Side chain swaps in a nanobody against a nickel transporter

The target is a nickel transporter from Rhodobacterales: MIDWTRVAELRSEIGEDDFAEVIVLFLEEADEVIARLRLGDRTRLAHDLHFLKGSALNIGLSGLAQLCHEGERACTSGQAPLVDLDNLLACHDQSRIQFCAGLATQERQIRNSAKASSPVMSR

The starting nanobody, numbered sequentially along its chain, is: EVQLVESGGGQVETGGSLRLSCQASGSTFDDLWFAWFRQRPGKEREFVATIAGFGGRTTYGSSVKGRFTISRDNAKSTVYLQMNSLKPEDTAVYYCYALEGLGSSWGQGTQVTVSS

Folding the sequences together gives this model.
């Protein structure tokens, strides 16, 4: 569902101070496409799936990216009506919840480590 | 894989302006996220600005917010960084960066020098 190795790579490249804002941009981009698809708008389906795939890959939403890839191929082969949007939307919704929860946990851990004056000994 | 070539660097006085360009080739430009990073002398590379592939949304590093503007021209396959109100601390090599799904591409960098 989530490629946390990819998330860590992106966080390292962007830097801690700016990572959250960049992630918000990726999520907002995905949300706009998802909103159109949720309304049943299939008029730009191949284009929408292509953009959504790119956004998902960039931030490690690997499950969503796979469904977008499969849907894009279906559109290219003349099988656009067979794209299962309900499954894609459910995958997006589940992925977004897991991703945001994981990021919030990581941000708390980073802030707590930065505030620590002494390491915690486990002996 | 996308190839990136930066240009527009140079020397400018404090308070001046420069516009950097990044020409992209080798992949579908409209789908790519682009960013600018910079590396100041003796420092690690740091984030400057990014622009989304869809919708053109932007965000900026706190040290440049309000002074720098990232933009893109999809017809020319080019990303820009307009740098206004330049300060000596903006002196750095500026790198264009493109995010290609599971990979990333970097330009060669262009030097910006801001004199007192």
């Amino acid at each position: 569902m989530i490629d946390w190795t990819r998330v860590a790579e992106l966080r390292s490249e962007i830097g801690e101070d700016d990572f959250a804002e960049v992630i918000v941009l990726f999520l907002e981009e995905a949300d706009e496409v998802i909103a159109r698809l949720r309304l049943g708008d299939r008029t730009r389906l191949a284009h929408d799936l292509h953009f959504l795939k790119g956004s998902a890959l960039n931030i490690g939403l690997s499950g969503l990216a796979q469904l977008c890839h499969e849907g894009e191929r279906a559109c290219t082969s003349g099988q656009a009506p067979l794209v299962d949007l309900d499954n894609l939307l459910a995958c997006h919704d589940q992925s977004r919840i897991q991703f945001c929860a994981g990021l919030a946990t990581q941000e708390r851990q980073i802030r707590n480590s930065a505030k620590a004056s002494s390491p915690v000994m486990s002996r | 894989e996308v190839q990136l070539v930066e240009s527009g660097g140079g020397q400018v006085e404090t308070g001046g302006s420069l516009r950097l360009s990044c020409q992209a080739s080798g992949s579908t430009f409209d789908d790519l996220w682009f960013a600018w990073f910079r590396q100041r002398p003796g420092k690690e590379r740091e984030f400057v600005a990014t622009i989304a592939g869809f919708g053109g949304r932007t965000t900026y590093g706190s040290s440049v917010k309000g002074r720098f503007t990232i933009s893109r021209d999809n017809a020319k396959s080019t990303v820009y960084l307009q740098m206004n109100s330049l300060k000596p601390e903006d002196t750095a090599v500026y790198y264009c960066y493109a995010l290609e799904g599971l990979g990333s591409s970097w330009g060669q960098g262009t030097q910006v020098t801001v004199s007192s």

Every structure and binding outcome here comes from computer prediction, and none has been measured.

What do the binder swaps Y97W and S104A do in CDR3, where Y97 hydrogen-bonds to target E13 and S104 grazes it?

Prediction: Binding is about the same, so the starting sequence remains the working design. Both new residues only brush E13. The hydrogen bond is gone, which suggests it is dispensable here.

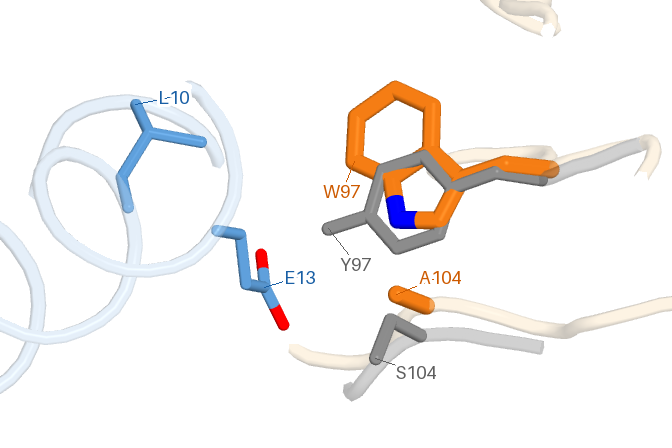
Y97W and S104A beside target L10 and E13, with old side chains gray, new ones orange and target residues blue. In every panel, a dashed line is a polar contact in that particular model; a bond that most other predictions lack is treated as absent in the text.

What about W33Y with L99V? In CDR1, W33 lies against target L25, F26 and E29, hydrogen-bonding to the last, while L99 in CDR3 meets target N58.

Prediction: This variant comes out far behind. It cannot be placed reliably on the target, so there are no contacts to tell us which swap is responsible.

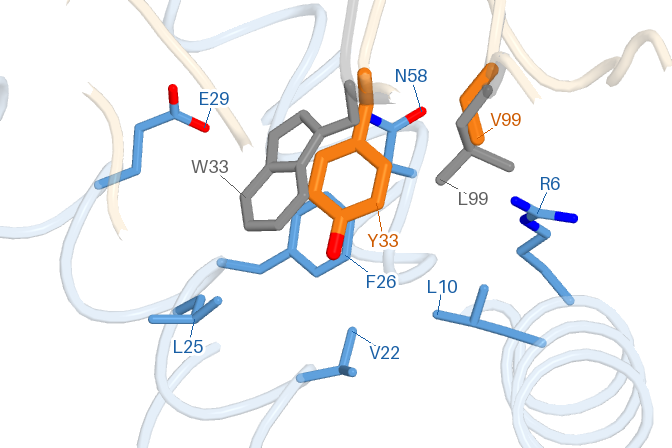
W33Y and L99V overlaid on the earlier design's pose, near target L25, F26, E29 and N58.

Does D30N matter, at a CDR1 position with no lasting target contact?

Prediction: It makes little difference and is not kept. N30 finds no steady partner either, so the charge it removes probably lies outside the interface.

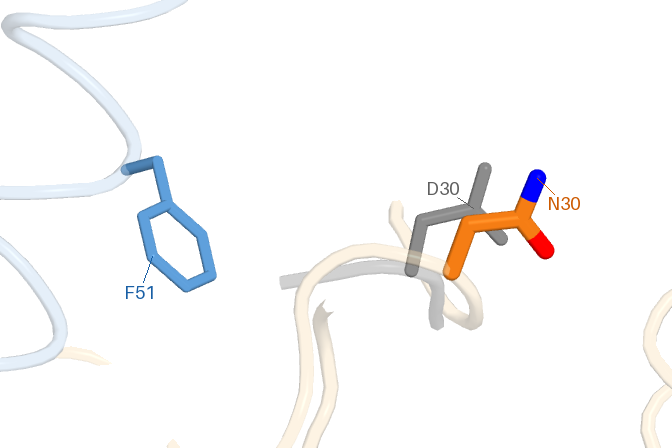
D30N shown with target F51.

How do A52M and L99M fare? A52 in CDR2 rests against target E29, and L99 against target N58.

Prediction: The pair is predicted to boost binding and enters the working design. M52 reaches target L25 and F26 as well as E29, while M99 keeps N58 and adds target R6. Long, flexible methionines plausibly cover more of the helical surface, though neither can take the credit alone.

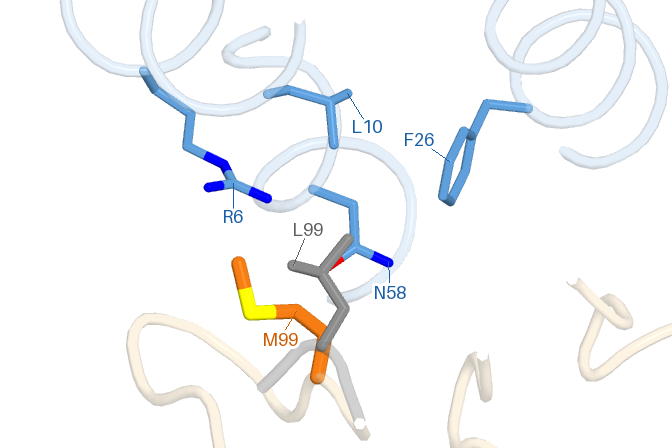
L99M among target R6, L10, F26 and N58.

What happens with R57K and G101E? R57 in CDR2 touches target L25 and forms salt bridges with E28 and E32. G101 in CDR3 skims target L57 and N58.

Prediction: The variant comes out level, and the working design stands. K57 keeps only the E28 bridge. E101 pairs with target K53, hydrogen-bonds to H69 and meets L57, which binder L102 lets go. Gains and losses may cancel.

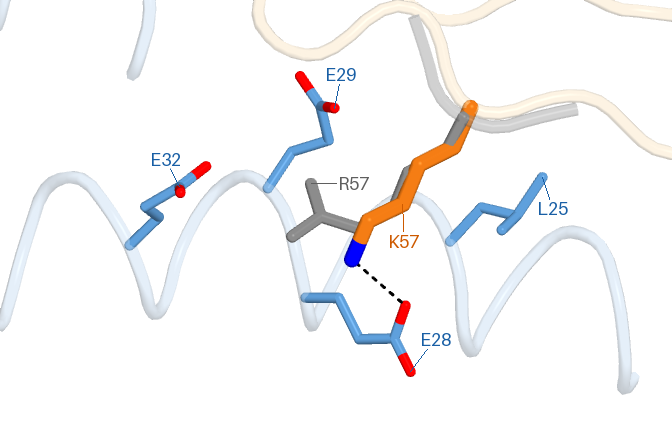
R57K near target L25, E28, E29 and E32.

What if W33L is paired with Y97E? W33 now contacts target L10, I14 and F26, and Y97 lightly brushes target R6 and E13.

Prediction: This is a poorer predicted binder. L33 retains only F26, and E97 puts a negative charge beside the negative E13. Repulsion is a likely contributor, but the two swaps are not separated.

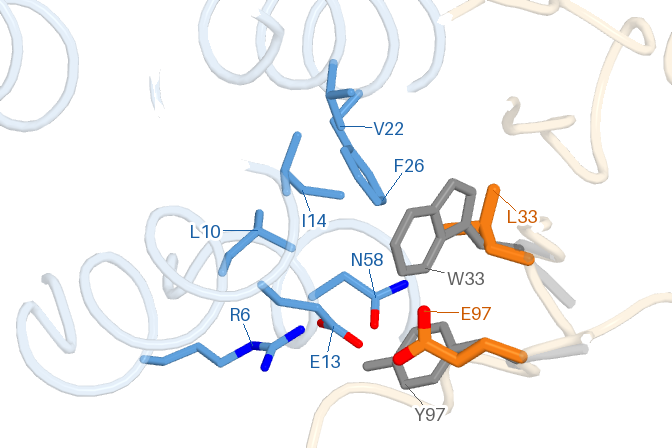
W33L and Y97E with target R6, L10, E13, I14 and F26.

Does T58R change anything in CDR2, where T58 just reaches target L25?

Prediction: Predicted binding holds steady, and threonine stays. Arginine makes the same glancing contact, so its extra length and charge seem to go unused.

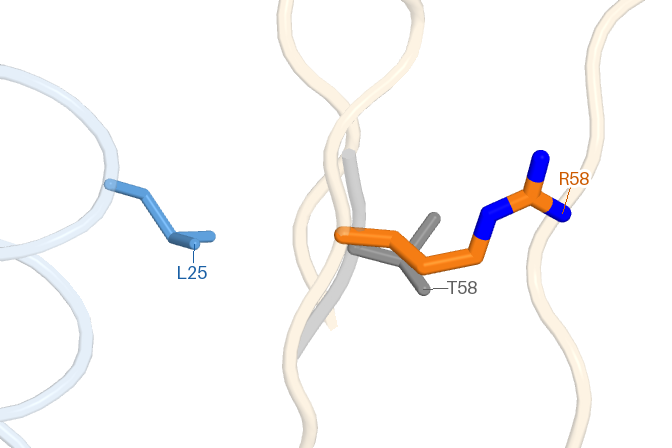
T58R beside target L25.

How about W33T with Y97W? Again, W33 sits against target L10, I14 and F26, with Y97 at the edge of target R6 and E13.

Prediction: The pair is predicted to diminish binding sharply, and no dependable bound arrangement emerges. Y97W was tolerated in an earlier variant, which casts suspicion on polar threonine facing nonpolar residues, without proving the case.

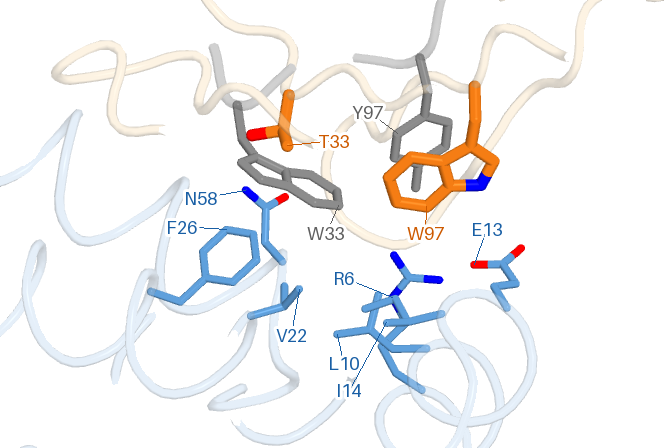
W33T and Y97W with target R6, L10, E13, I14 and F26.

What do F54L and T58S do in CDR2? F54 contacts target E29, E32 and F51, with a backbone hydrogen bond to E29, and T58 grazes target L25.

Prediction: The variant comes out ahead, and both swaps are carried forward. L54 and S58 keep their predecessors' contacts, while binder G101 gains a backbone hydrogen bond to target N58. Smaller side chains may let the binder settle differently, but the local contacts do not explain the gain.

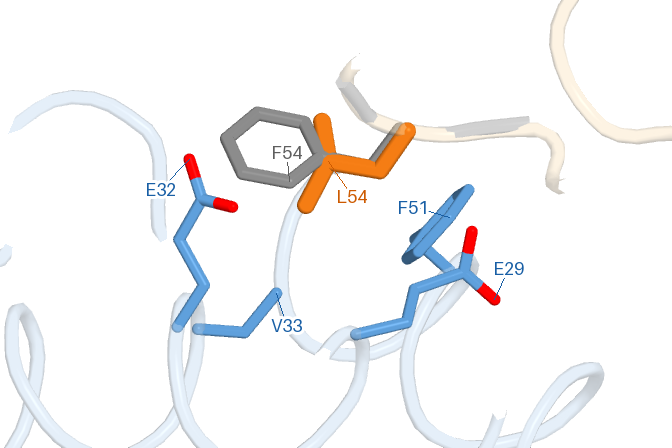
F54L among target E29, E32, V33 and F51.

And L54Y, at a leucine that touches target E29, E32 and F51?

Prediction: Tyrosine makes a poorer predicted binder. It keeps E29, including the backbone bond, and F51, but trades E32 for target V33 and H47. Reaching more residues need not help, and this spot may suit leucine's shape better than a large ring with a polar tip.

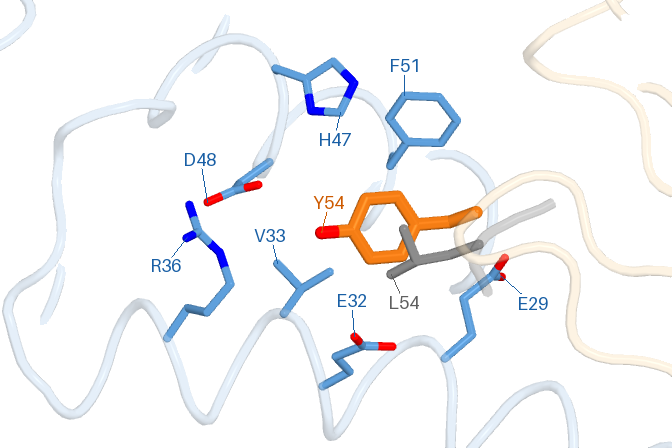
L54Y with target E29, E32, V33, H47 and F51.

What follows from T50F and G101T? T50 in CDR2 sits at the fringe of target V22 and L25, and the G101 backbone bonds to target N58.

Prediction: The variant falls behind the working design. F50 presses against target V22 and F26, and T101 against target G54 and L57, but the N58 bond disappears. Binder L54 and R57 also lose some packing, so the added bulk may shift the binder's seating.

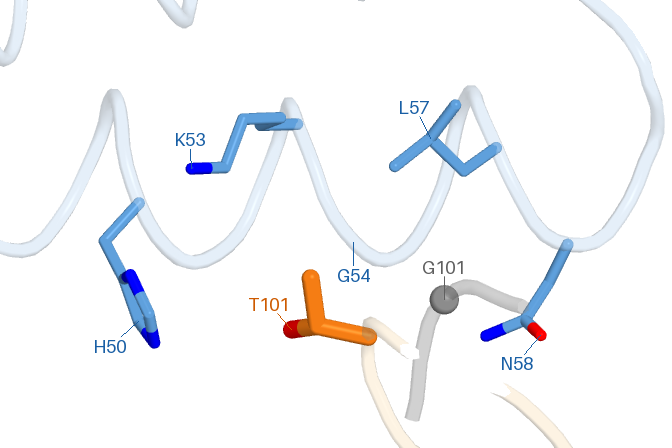
G101T near target G54, L57 and N58.

How do T50V and G53Y play out in CDR2? T50 skims target V22 and L25, while G53 makes a backbone hydrogen bond to target E29.

Prediction: Together they are predicted to diminish binding. V50 only brushes L25, and Y53 finds target F51, but binder positions 53 and 54 both lose their backbone bonds to E29. That loss is a plausible cause.

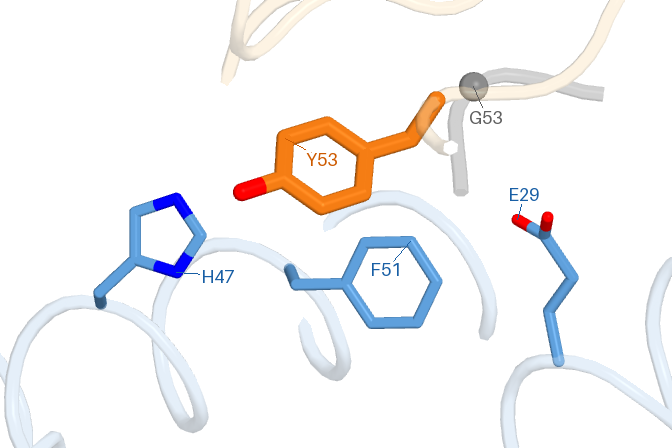
G53Y with target E29, H47 and F51.

What does S58R do, given that S58 has only a faint contact with target L25?

Prediction: It comes out behind. R58 still grazes L25, while binder L54 loses target E32. Arginine tied with threonine earlier, so serine or the changed surroundings may matter, but the contacts offer little explanation.

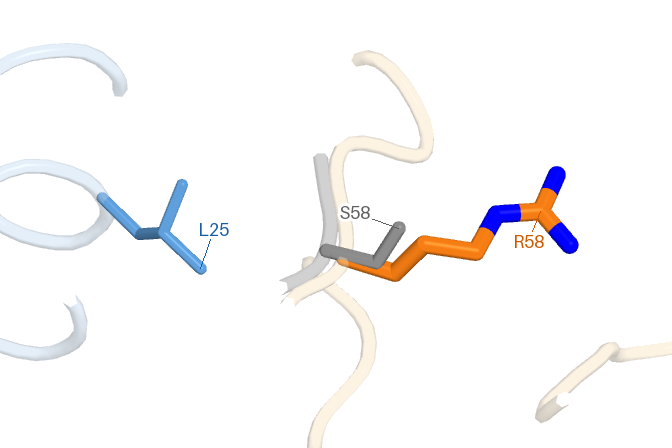
S58R beside target L25.

What about L54M with R57Y? L54 touches target E29, E32 and F51, and R57 forms salt bridges with target E28 and E32.

Prediction: The result is a poorer predicted binder. M54 lies against target H47 and F51, without the backbone bond to E29. Y57 contacts E29 and hydrogen-bonds to E32, but has no charge for salt bridges. Either swap could loosen the hold on this acidic stretch.

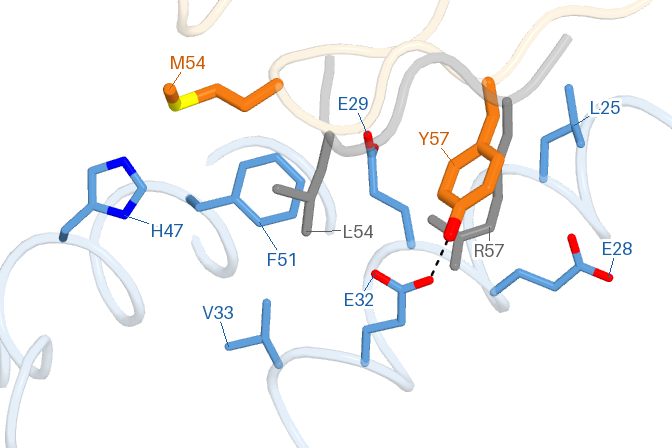
L54M and R57Y with target E28, E29, E32, H47 and F51.

Does S58Y alter things where serine skirts target L25?

Prediction: The two designs are about even, so S58 stays. Tyrosine scarcely engages L25, suggesting that there is room here for a ring but little for it to grip.

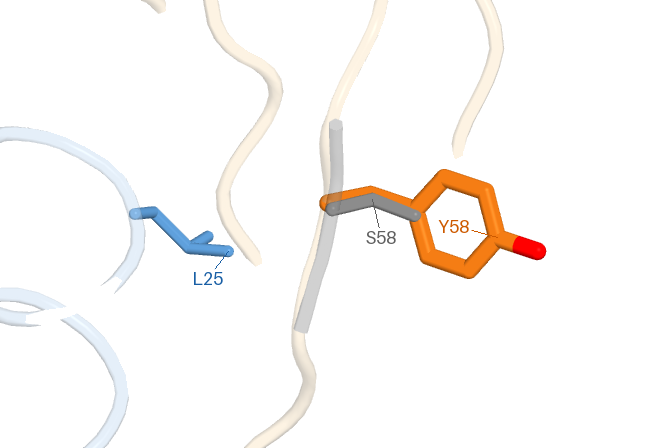
S58Y beside target L25.

What happens with L54S and T59N? L54 meets target E29, E32 and F51. T59 in CDR2 rests on target E21 and L25 and hydrogen-bonds to E21.

Prediction: This pair comes out behind. S54 has only faint contact with E29 and F51 and loses the backbone bond. N59 keeps L25 and the hydrogen bond, but no longer nestles against E21. Serine is probably too small and polar for its spot, though N59 may share the blame.

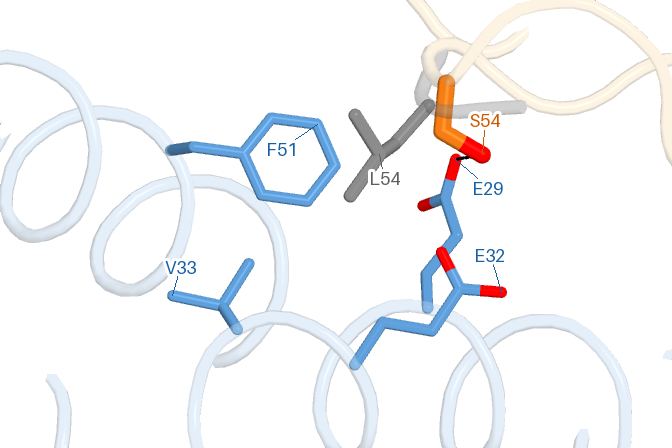
L54S among target E29, E32, V33 and F51.

What is the effect of T50G, which removes a side chain in light contact with target V22 and L25?

Prediction: It is predicted to diminish binding. G50 has no stable target contact, and binder R57 loses its packing against target E28. Threonine may support the local shape of CDR2, which a flexible glycine would do less well.

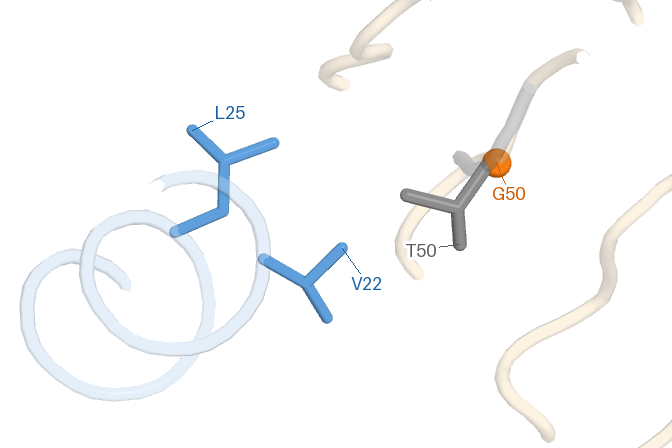
T50G near target V22 and L25.

How do M52S and G53P fare? M52 spans target L25, F26 and E29, and the G53 backbone bonds to E29.

Prediction: Binding is essentially unchanged, and neither swap is kept. S52 hydrogen-bonds to E29 and P53 meets target F51. Binder W33 picks up L25 and E29, and binder R57 adds a salt bridge to E29. These contacts may make up for those lost.

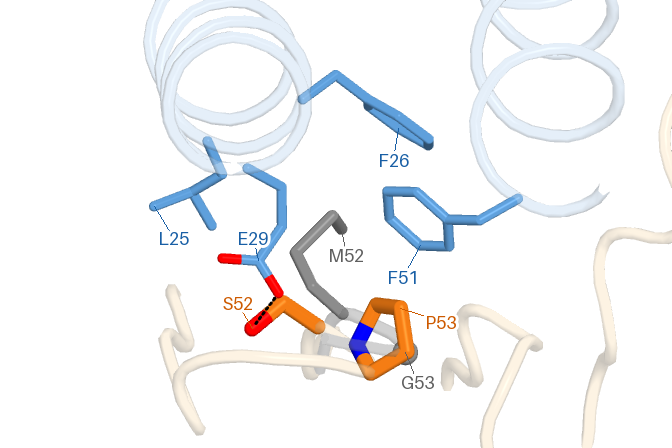
M52S and G53P with target L25, F26, E29 and F51.

What does W33V do alone, with the tryptophan now lying against target I14 and F26?

Prediction: Valine gives a better predicted binder and joins the working design. V33 touches only F26, but binder M99 trades target R6 for L10 and F26, and binder D31 gains target F51. A compact nonpolar residue may let its neighbors close in. The earlier variants at position 33 each carried a second swap, so they never showed that tryptophan was required.

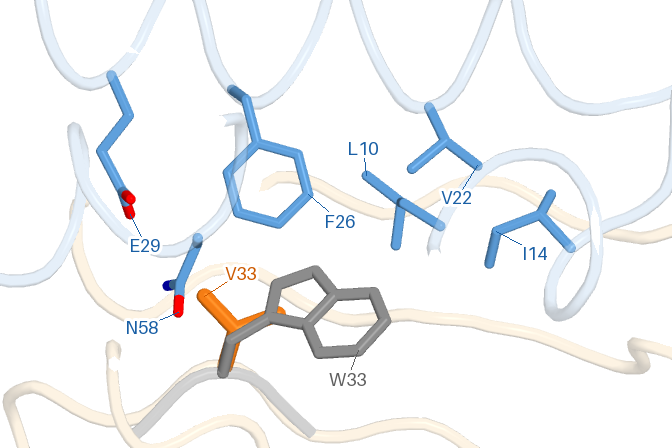
W33V among target L10, I14, V22 and F26.

The best design overall carries W33V, A52M, F54L, T58S and L99M: EVQLVESGGGQVETGGSLRLSCQASGSTFDDLVFAWFRQRPGKEREFVATIMGLGGRSTYGSSVKGRFTISRDNAKSTVYLQMNSLKPEDTAVYYCYAMEGLGSSWGQGTQVTVSS

It comes out far ahead of the start in the prediction, with moderate confidence in the modelled interface.

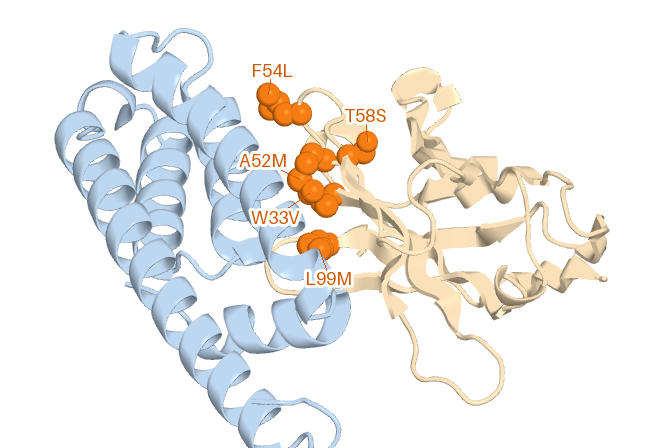
The final complex, with the target pale blue, the binder pale orange and side chains that differ from the start as orange spheres.

The predictions favor a binder that covers the target's nonpolar helical surface with well-fitted, mostly aliphatic side chains. Binder V33, M52 and M99 converge on target F26, and L54 meets target F51. Around them, framework F47 covers target I14, D18 and V22, framework F37 meets target E13, and L102 rests on target L57. Only valine's benefit is isolated by a single swap, and position 52 also accepts serine when proline follows it.

Along the target's glutamates, the favored design offers positive charge and hydrogen bonds. Binder R57 pairs with target E28 and E32, binder T59 and K65 engage target E21, and the backbones of G53 and L54 bond to target E29. In CDR3, Y97 bonds to target E13, and the G101 backbone to target N58.

The predictions argue against tyrosine at binder position 54, glycine at 50 and arginine in place of S58. With less certainty, because the swaps came in pairs, they also discourage an acid at 97, threonine or tyrosine at 33, and changes that break the backbone bond from position 54 to target E29. They tend to reward side chains that fit alongside their neighbors over those that simply reach farther.